# Changing a minibinder against UPF0235 protein GMBLW1_19610

The target is the bacterial UPF0235 protein GMBLW1_19610.

Target sequence: MITATPHASGAILPVRAQPGARKNAVLGEHSGMLKVAVTAPPEDGRANAALQELLAEWLGVKRSQVELFQGATNRQKAFLIHGTSASALTEQIARKLAPPDA

Starting binder sequence: NRFYRLLNRFEKVMKEGSPESEEILEELFAKLIPILYHEARKYFPKEKVGDTLNDLYDYSDDGKYEKTYNLFRATYEEVEAQ

Here is the predicted structure of the unmutated complex.
């Protein structure tokens, strides 16, 4: 289960990154972190920019609302999502990761 | 070379199985991945390298460290054979 934490301007989302992957994708949950794959190389900060873009799209927020908070050079990263609450973000992620009505 | 030094340490830590092993393996993994990506992309297309990295990520996240080690070694040896 992924639990976002509160921040003065929004909520902090823990992410486990997979750069250099074949496809951009949100892969699910690992150890309380959102697993996210990006095709950007694992070097030169390009993965961080690609993660911001993918998260903004996946969450339905503007790219400017997604800020790398911690872990610039680490697979375990934290992103500050501006303009939401921790509870709202946690619920949104749970909905998006839930299996479809099938 | 630096890749083999890191990989040899990965194997050693993997076999020790101490309480700190997973944290050390994660650090070594994080150093090995960029080196492998950079070297492999000199000779192999993005898609093939990405498939290999996907396998490495999956094995590592699943705690399958012997498979992780073997795939690192086999891939780097293939790169060197180019």
């Amino acid at each position: 289960m992924i639990t976002a934490t509160p921040h003065a301007s929004g909520a902090i989302l823990p992410v486990r990154a997979q750069p250099g992957a074949r496809k951009n994708a949100v892969l699910g949950e690992h150890s309380g972190m959102l697993k996210v794959a990006v095709t950007a190389p694992p070097e030169d900060g390009r993965a961080n920019a690609a993660l911001q873009e993918l998260l903004a799209e996946w969450l339905g927020v503007k790219r400017s609302q997604v800020e790398l908070f911690q872990g610039a050079t680490n697979r375990q990263k934290a992103f500050l999502i501006h303009g939401t609450s921790a509870s709202a973000l946690t619920e949104q992620i749970a909905r998006k990761l839930a299996p479809p009505d099938a | 070379n630096r890749f083999y030094r890191l990989l040899n340490r990965f194997e050693k830590v993997m076999k020790e199985g101490s309480p700190e092993s997973e944290e050390i393996l994660e650090e070594l993994f994080a150093k090995l991945i960029p080196i492998l990506y950079h070297e492999a992309r000199k000779y192999f297309p993005k898609e093939k390298v990405g498939d290999t990295l996907n396998d490495l990520y999956d094995y590592s996240d699943d705690g399958k460290y012997e498979k992780t080690y073997n795939l690192f070694r086999a891939t780097y040896e293939e790169v060197e054979a180019q």

Every structure and every effect on binding described here is a computational prediction, not an experimental measurement.

## E26P/I33W/L53F

On binder helix 2, E26 forms a salt bridge with target R16, and I33 rests against target P42. On helix 3, L53 lies against target G20. With proline, tryptophan and phenylalanine in their places, the variant ranks far lower than the starting design, which remains the current lead.

No reliable complex emerges. Proline may distort the helix, or the larger rings may crowd the target, but these effects cannot be separated.

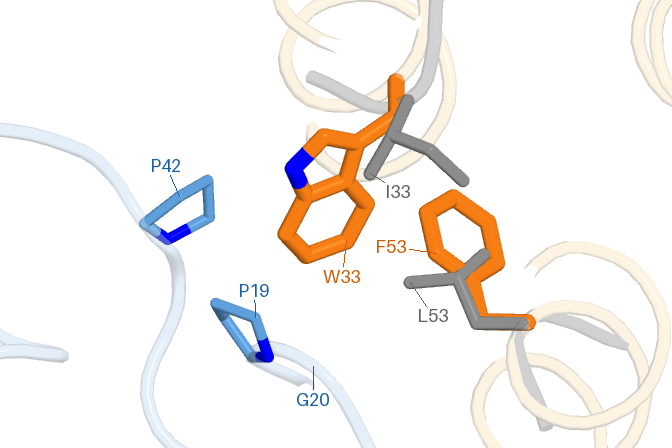
I33W and L53F near target P19, G20 and P42, with old side chains in gray, new ones in orange and target residues in blue. In every panel, a dashed line is a polar contact in that particular model; some don't hold up in repeat predictions, and the text doesn't count them.

## E26D

This change shortens the binder's acidic partner for target R16 by one carbon. Predicted binding is about the same, and the current lead keeps E26.

Aspartate still makes the salt bridge, suggesting that this site tolerates a shorter reach when the charge is preserved.

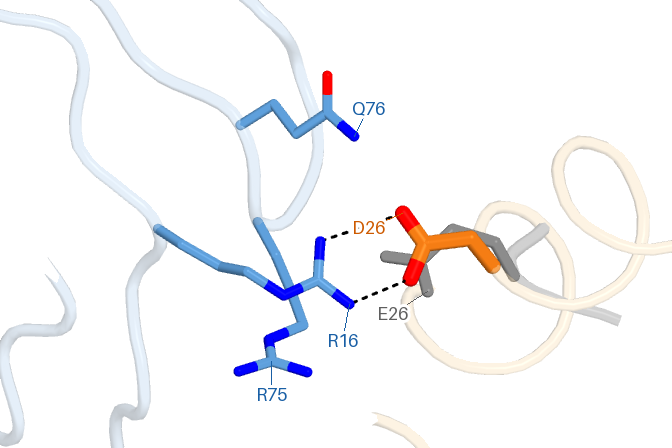
E26D with target R16, R75 and Q76.

## E26K/Y37F/Y57P

Binder E26 pairs with target R16, while binder Y37 covers target G20, P41 and P42. Binder Y57 sits against target Q18, P19 and R75 and hydrogen-bonds to the P19 backbone. Changing them to lysine, phenylalanine and proline is strongly disfavored by the calculation, and the variant is dropped.

The binder cannot be placed with confidence. Charge repulsion at position 26, the missing hydroxyl at 37 and a proline within helix 3 are all plausible causes.

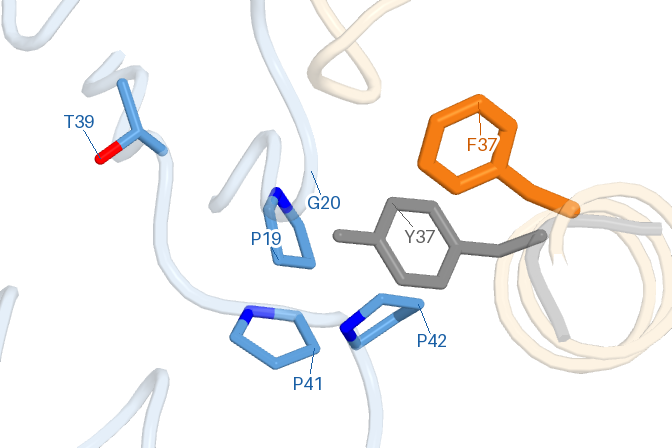
Y37F overlaid on the earlier design's pose, with target P19, G20, T39, P41 and P42.

## N8D/K46Q/K64L

Binder N8, in helix 1, and K64, in a loop, have no lasting contact with the target, and K46 in helix 3 only grazes target T39. The variant ranks higher and becomes the current lead, carrying all three changes forward.

Binder Q46 now hydrogen-bonds to the backbone of target A21 and rests on T39, while the unchanged binder N54 gains a hydrogen bond to the backbone of target R22. Binder D8 and L64 make no steady contact. A neutral amide may suit this arginine-bearing loop better than lysine does. However, each change also makes the binder's net charge more negative, which could help against a basic surface, so none earns the credit alone.

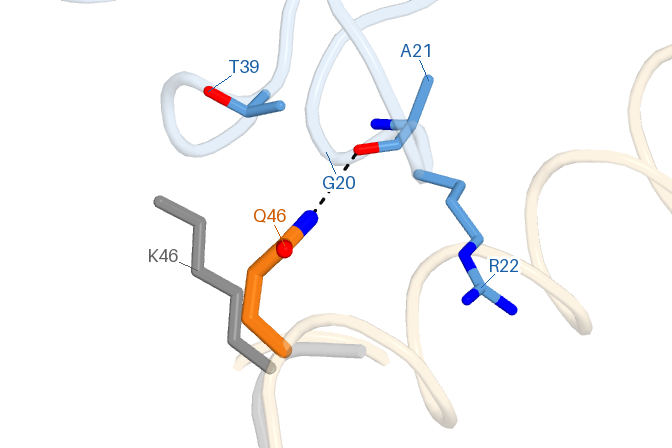
K46Q with target G20, A21, R22 and T39.

## Y37L/D51S/L53K

These changes replace binder Y37, which lies over target G20, P41 and P42; binder D51, which forms a salt bridge with target R22; and binder L53, which touches target G20. Predicted binding is much weaker, so the current lead stands.

There is no dependable model of the new contacts. Losing an aromatic surface and an acid while adding positive charge near a basic loop could undermine both fit and attraction.

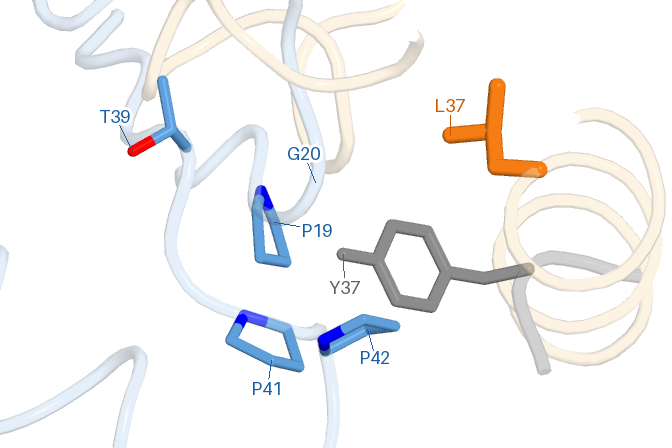
Y37L overlaid on the earlier design's pose, with target P19, G20, T39, P41 and P42.

## D8S/E26D/Q46H

In the current lead, D8 has no steady target partner, E26 pairs with target R16 and R75, and Q46 meets target A21 and T39. Substituting serine, aspartate and histidine leaves the ranking essentially unchanged, and the changes are not kept.

Binder D26 retains the salt bridges and adds a hydrogen bond to target Q76. Binder H46 bonds to the backbone of target A21 and R22, and binder H38 engages target E43. Meanwhile, binder N54 loses its bond to target R22, and binder Y57 its packing against target P19. Gains and losses may simply cancel.

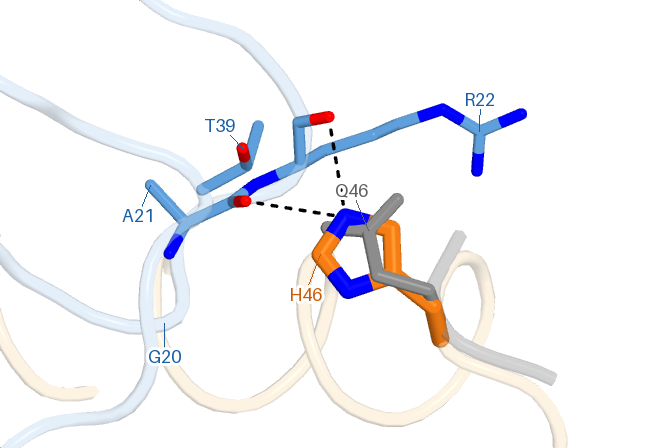
Q46H with target G20, A21, R22 and T39.

## M14A/N54D/Y59F

Binder N54 hydrogen-bonds to the backbone of target R22, whereas binder M14 and Y59 make no consistent target contact. The predicted effect of changing all three is strongly negative, and the variant is set aside.

No trustworthy pose is available to explain the loss. Residues outside the interface can support the binder's fold, but this variant cannot show which change is responsible.

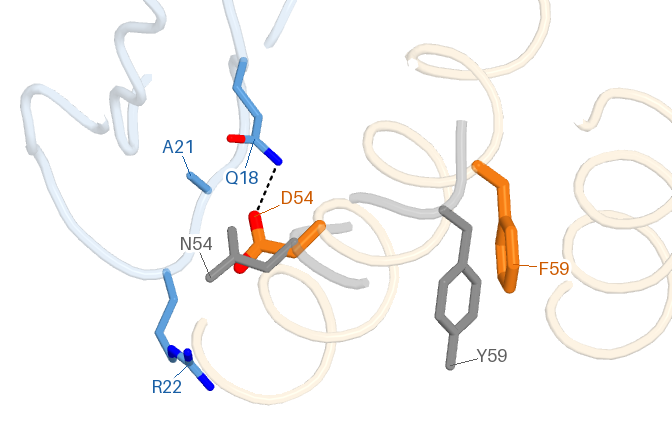
N54D and Y59F with target Q18, A21 and R22.

## Q46I/Y57T/D61R

Along binder helix 3, Q46 bonds to the backbone of target A21, and Y57 to that of target P19. Binder D61 forms salt bridges with target R16, K35 and R75 and touches H30. With isoleucine, threonine and arginine here, the variant ranks far below the current lead and is discarded.

The calculation finds no convincing complex. Arginine probably meets repulsion from the basic cluster, isoleucine's side chain cannot hydrogen-bond, and threonine lacks tyrosine's reach. Any of these could contribute.

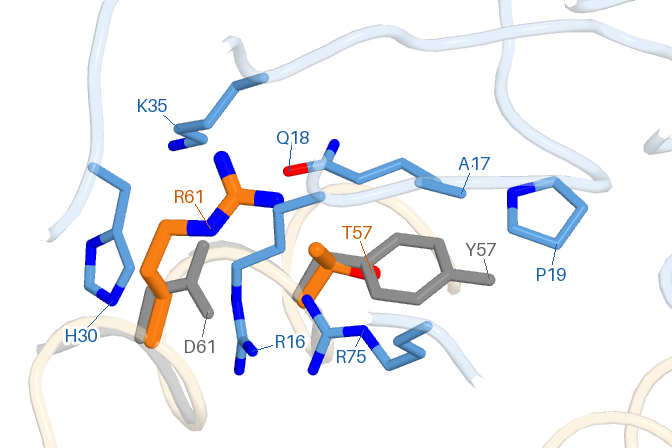
D61R and Y57T overlaid on the earlier design's pose, with target R16, A17, Q18, P19, H30, K35 and R75.

## P34V

P34, in binder helix 2, leans against target P42. Valine here is predicted to diminish binding, so proline stays.

Valine still touches target P42, but other contacts shift. Binder H38 and Q46 gain hydrogen bonds to target E43 and the T39 backbone, respectively, while binder N54 loses its bond to target R22. Although proline often disrupts helices, this one may shape helix 2 in a way that suits the target.

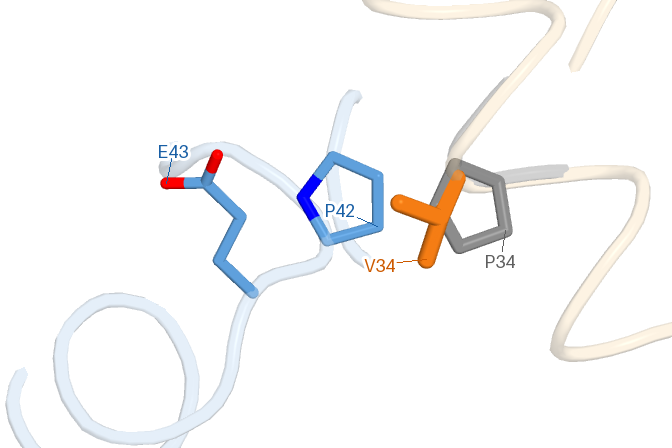
P34V with target P42 and E43.

## D61E

This change preserves the charge of binder D61 but lengthens the side chain facing target R16, K35 and R75. The calculation strongly disfavors it, and D61 is retained.

Glutamate touches and hydrogen-bonds to target H30, but the salt bridges disappear, as does the bond from binder N54 to target R22. Unlike position 26, this position appears to need its charge at a precise distance from the helix.

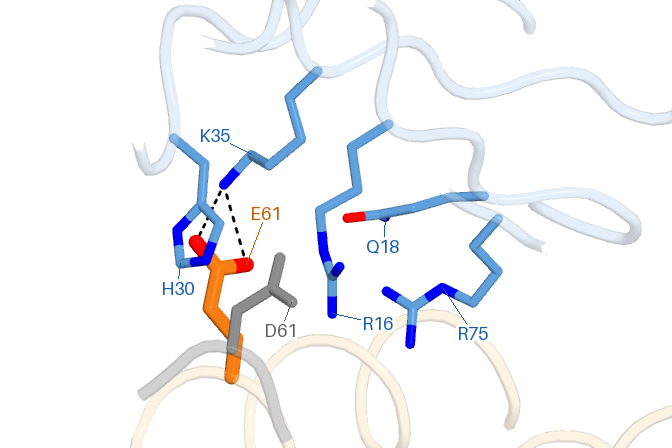
D61E with target R16, Q18, H30, K35 and R75.

## E26W/F29Y/I33V

On binder helix 2, E26 pairs with target R16 and R75, F29 lies against target R75, and I33 meets target P42. Tryptophan, tyrosine and valine together make predicted binding far weaker, and none is adopted.

Binder W26 and Y29 both contact target R75, and binder V33 still reaches target P42. The salt bridges from position 26 are gone, along with contacts from binder P34 to target P42 and binder N54 to target R22. New interactions, including a salt bridge from binder D58 to target K35, apparently do not compensate. The missing acid is a reasonable suspect, though it is not tested alone.

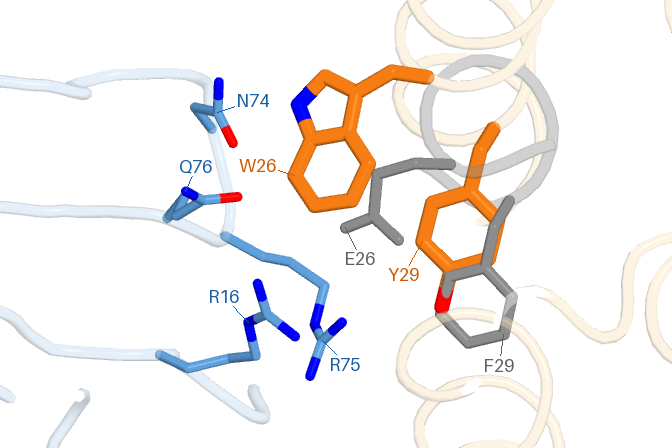
E26W and F29Y with target R16, N74, R75 and Q76.

## Y37S/D51N/D61E

Binder Y37 covers target G20, P41 and P42, binder D51 pairs with target R22, and binder D61 engages the target's basic cluster. The variant with serine, asparagine and glutamate ranks much lower, leaving the current lead in place.

Its bound arrangement is uncertain. D61E is already strongly disfavored alone, and removing a ring and a charge elsewhere may compound the problem.

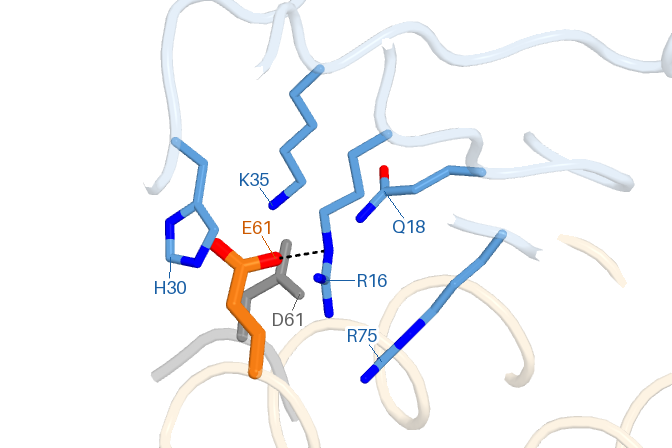
D61E with target R16, Q18, H30, K35 and R75.

## F29D

Aspartate replaces the binder phenylalanine that lies against target R75. The predicted effect is large and negative, so F29 stays.

No reliable pose results, even though an acid might seem a natural partner for arginine. The ring probably supplies a broad packing surface for target R75, or supports the binder's own structure, in a way that aspartate cannot.

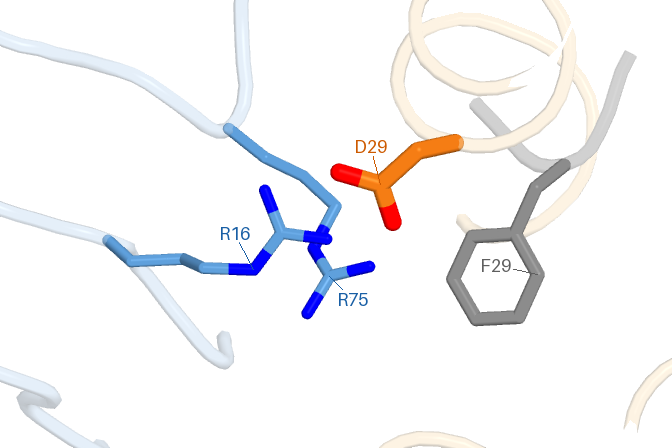
F29D overlaid on the earlier design's pose, with target R16 and R75.

## D61H

Binder D61, the partner of target R16, K35 and R75, becomes a mostly neutral histidine. This is predicted to diminish binding sharply, and the current lead is unchanged.

Histidine contacts target R16 and H30 and hydrogen-bonds to R16, but forms no salt bridges. Binder D58 picks up target K35, while binder P34, D51 and N54 each lose an interaction. Together with D61E, this suggests that both negative charge and short length matter at position 61.

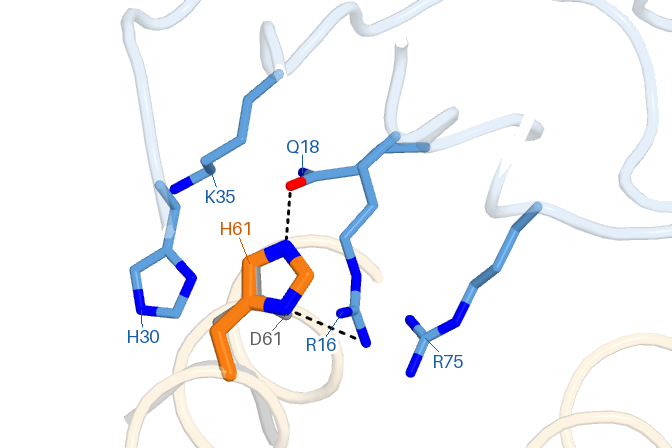
D61H with target R16, Q18, H30, K35 and R75.

## N54D

Binder N54 hydrogen-bonds to the backbone of target R22, and aspartate offers a similar shape with a negative charge. The change is predicted to boost binding, and this variant becomes the current lead.

Binder D54 keeps the hydrogen bond and now also nestles against target A21 and R22. A carboxylate is a good acceptor for a backbone NH and probably complements the nearby arginine too. The earlier loss with M14A/N54D/Y59F therefore seems to arise from M14A, Y59F or the combination.

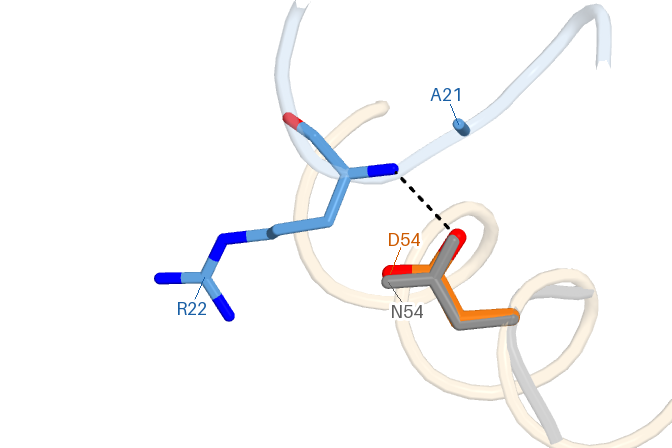
N54D with target A21 and R22.

## A30N

A30, in binder helix 2, has no persistent target contact. With asparagine in its place, the variant ranks about level with the current lead, which keeps alanine.

Binder N30 reaches target R75, while binder P34 loses contact with target P42. The new contact may merely offset the lost one.

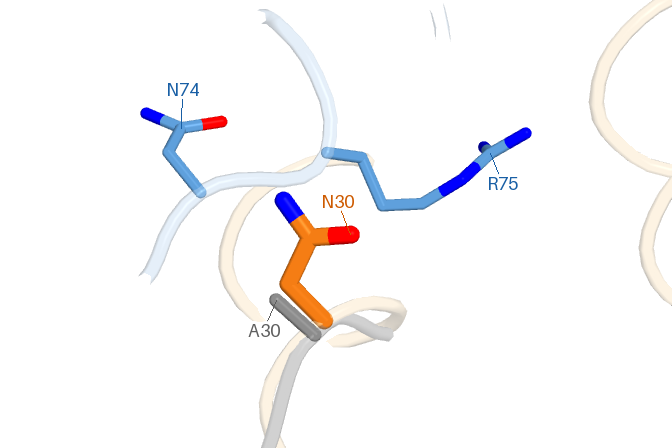
A30N with target N74 and R75.

## The resulting design

The best design overall carries N8D/K46Q/N54D/K64L. It ranks far higher than the starting binder, and its interface is predicted with confidence.

Final binder sequence: NRFYRLLDRFEKVMKEGSPESEEILEELFAKLIPILYHEARKYFPQEKVGDTLDDLYDYSDDGLYEKTYNLFRATYEEVEAQ

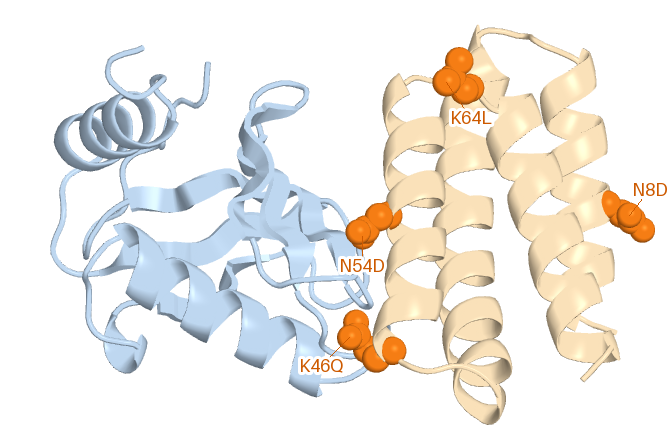
The whole final complex, with the target in pale blue, the binder in pale orange and side chains that differ from the start as orange spheres.

## What this target wants from a binder

The predictions favor well-placed acids facing the target's basic residues. At the target's R16, K35 and R75 cluster, they prefer aspartate at binder position 61 and accept either glutamate or aspartate at 26. Around target A21 and R22, they favor aspartate at binder position 54, alongside the retained E47 and D51. A hydrogen-bonding glutamine or histidine appears to suit binder position 46, although neither is tested alone.

Aromatic and nonpolar side chains supply the rest of the modelled interface. Binder F29 and Y57 lie against target R75, with the tyrosine also bonding to the backbone of target P19. Binder I33, P34, Y37 and L53 cover the surface formed by target G20, P41 and P42. Single changes support keeping binder F29 and P34, while the evidence for the others comes from combined changes.

The calculations argue against lengthening or neutralizing binder D61, trading the F29 ring for an acid, or replacing P34 with valine. They also disfavor combinations that put positive charge near the target's arginines, add prolines to the contacting helices or strip away the interface tyrosines. Extra contacts alone do not ensure stronger predicted binding: the favored variants add interactions at the target's A21–R22 loop while preserving the existing salt bridges and aromatic packing.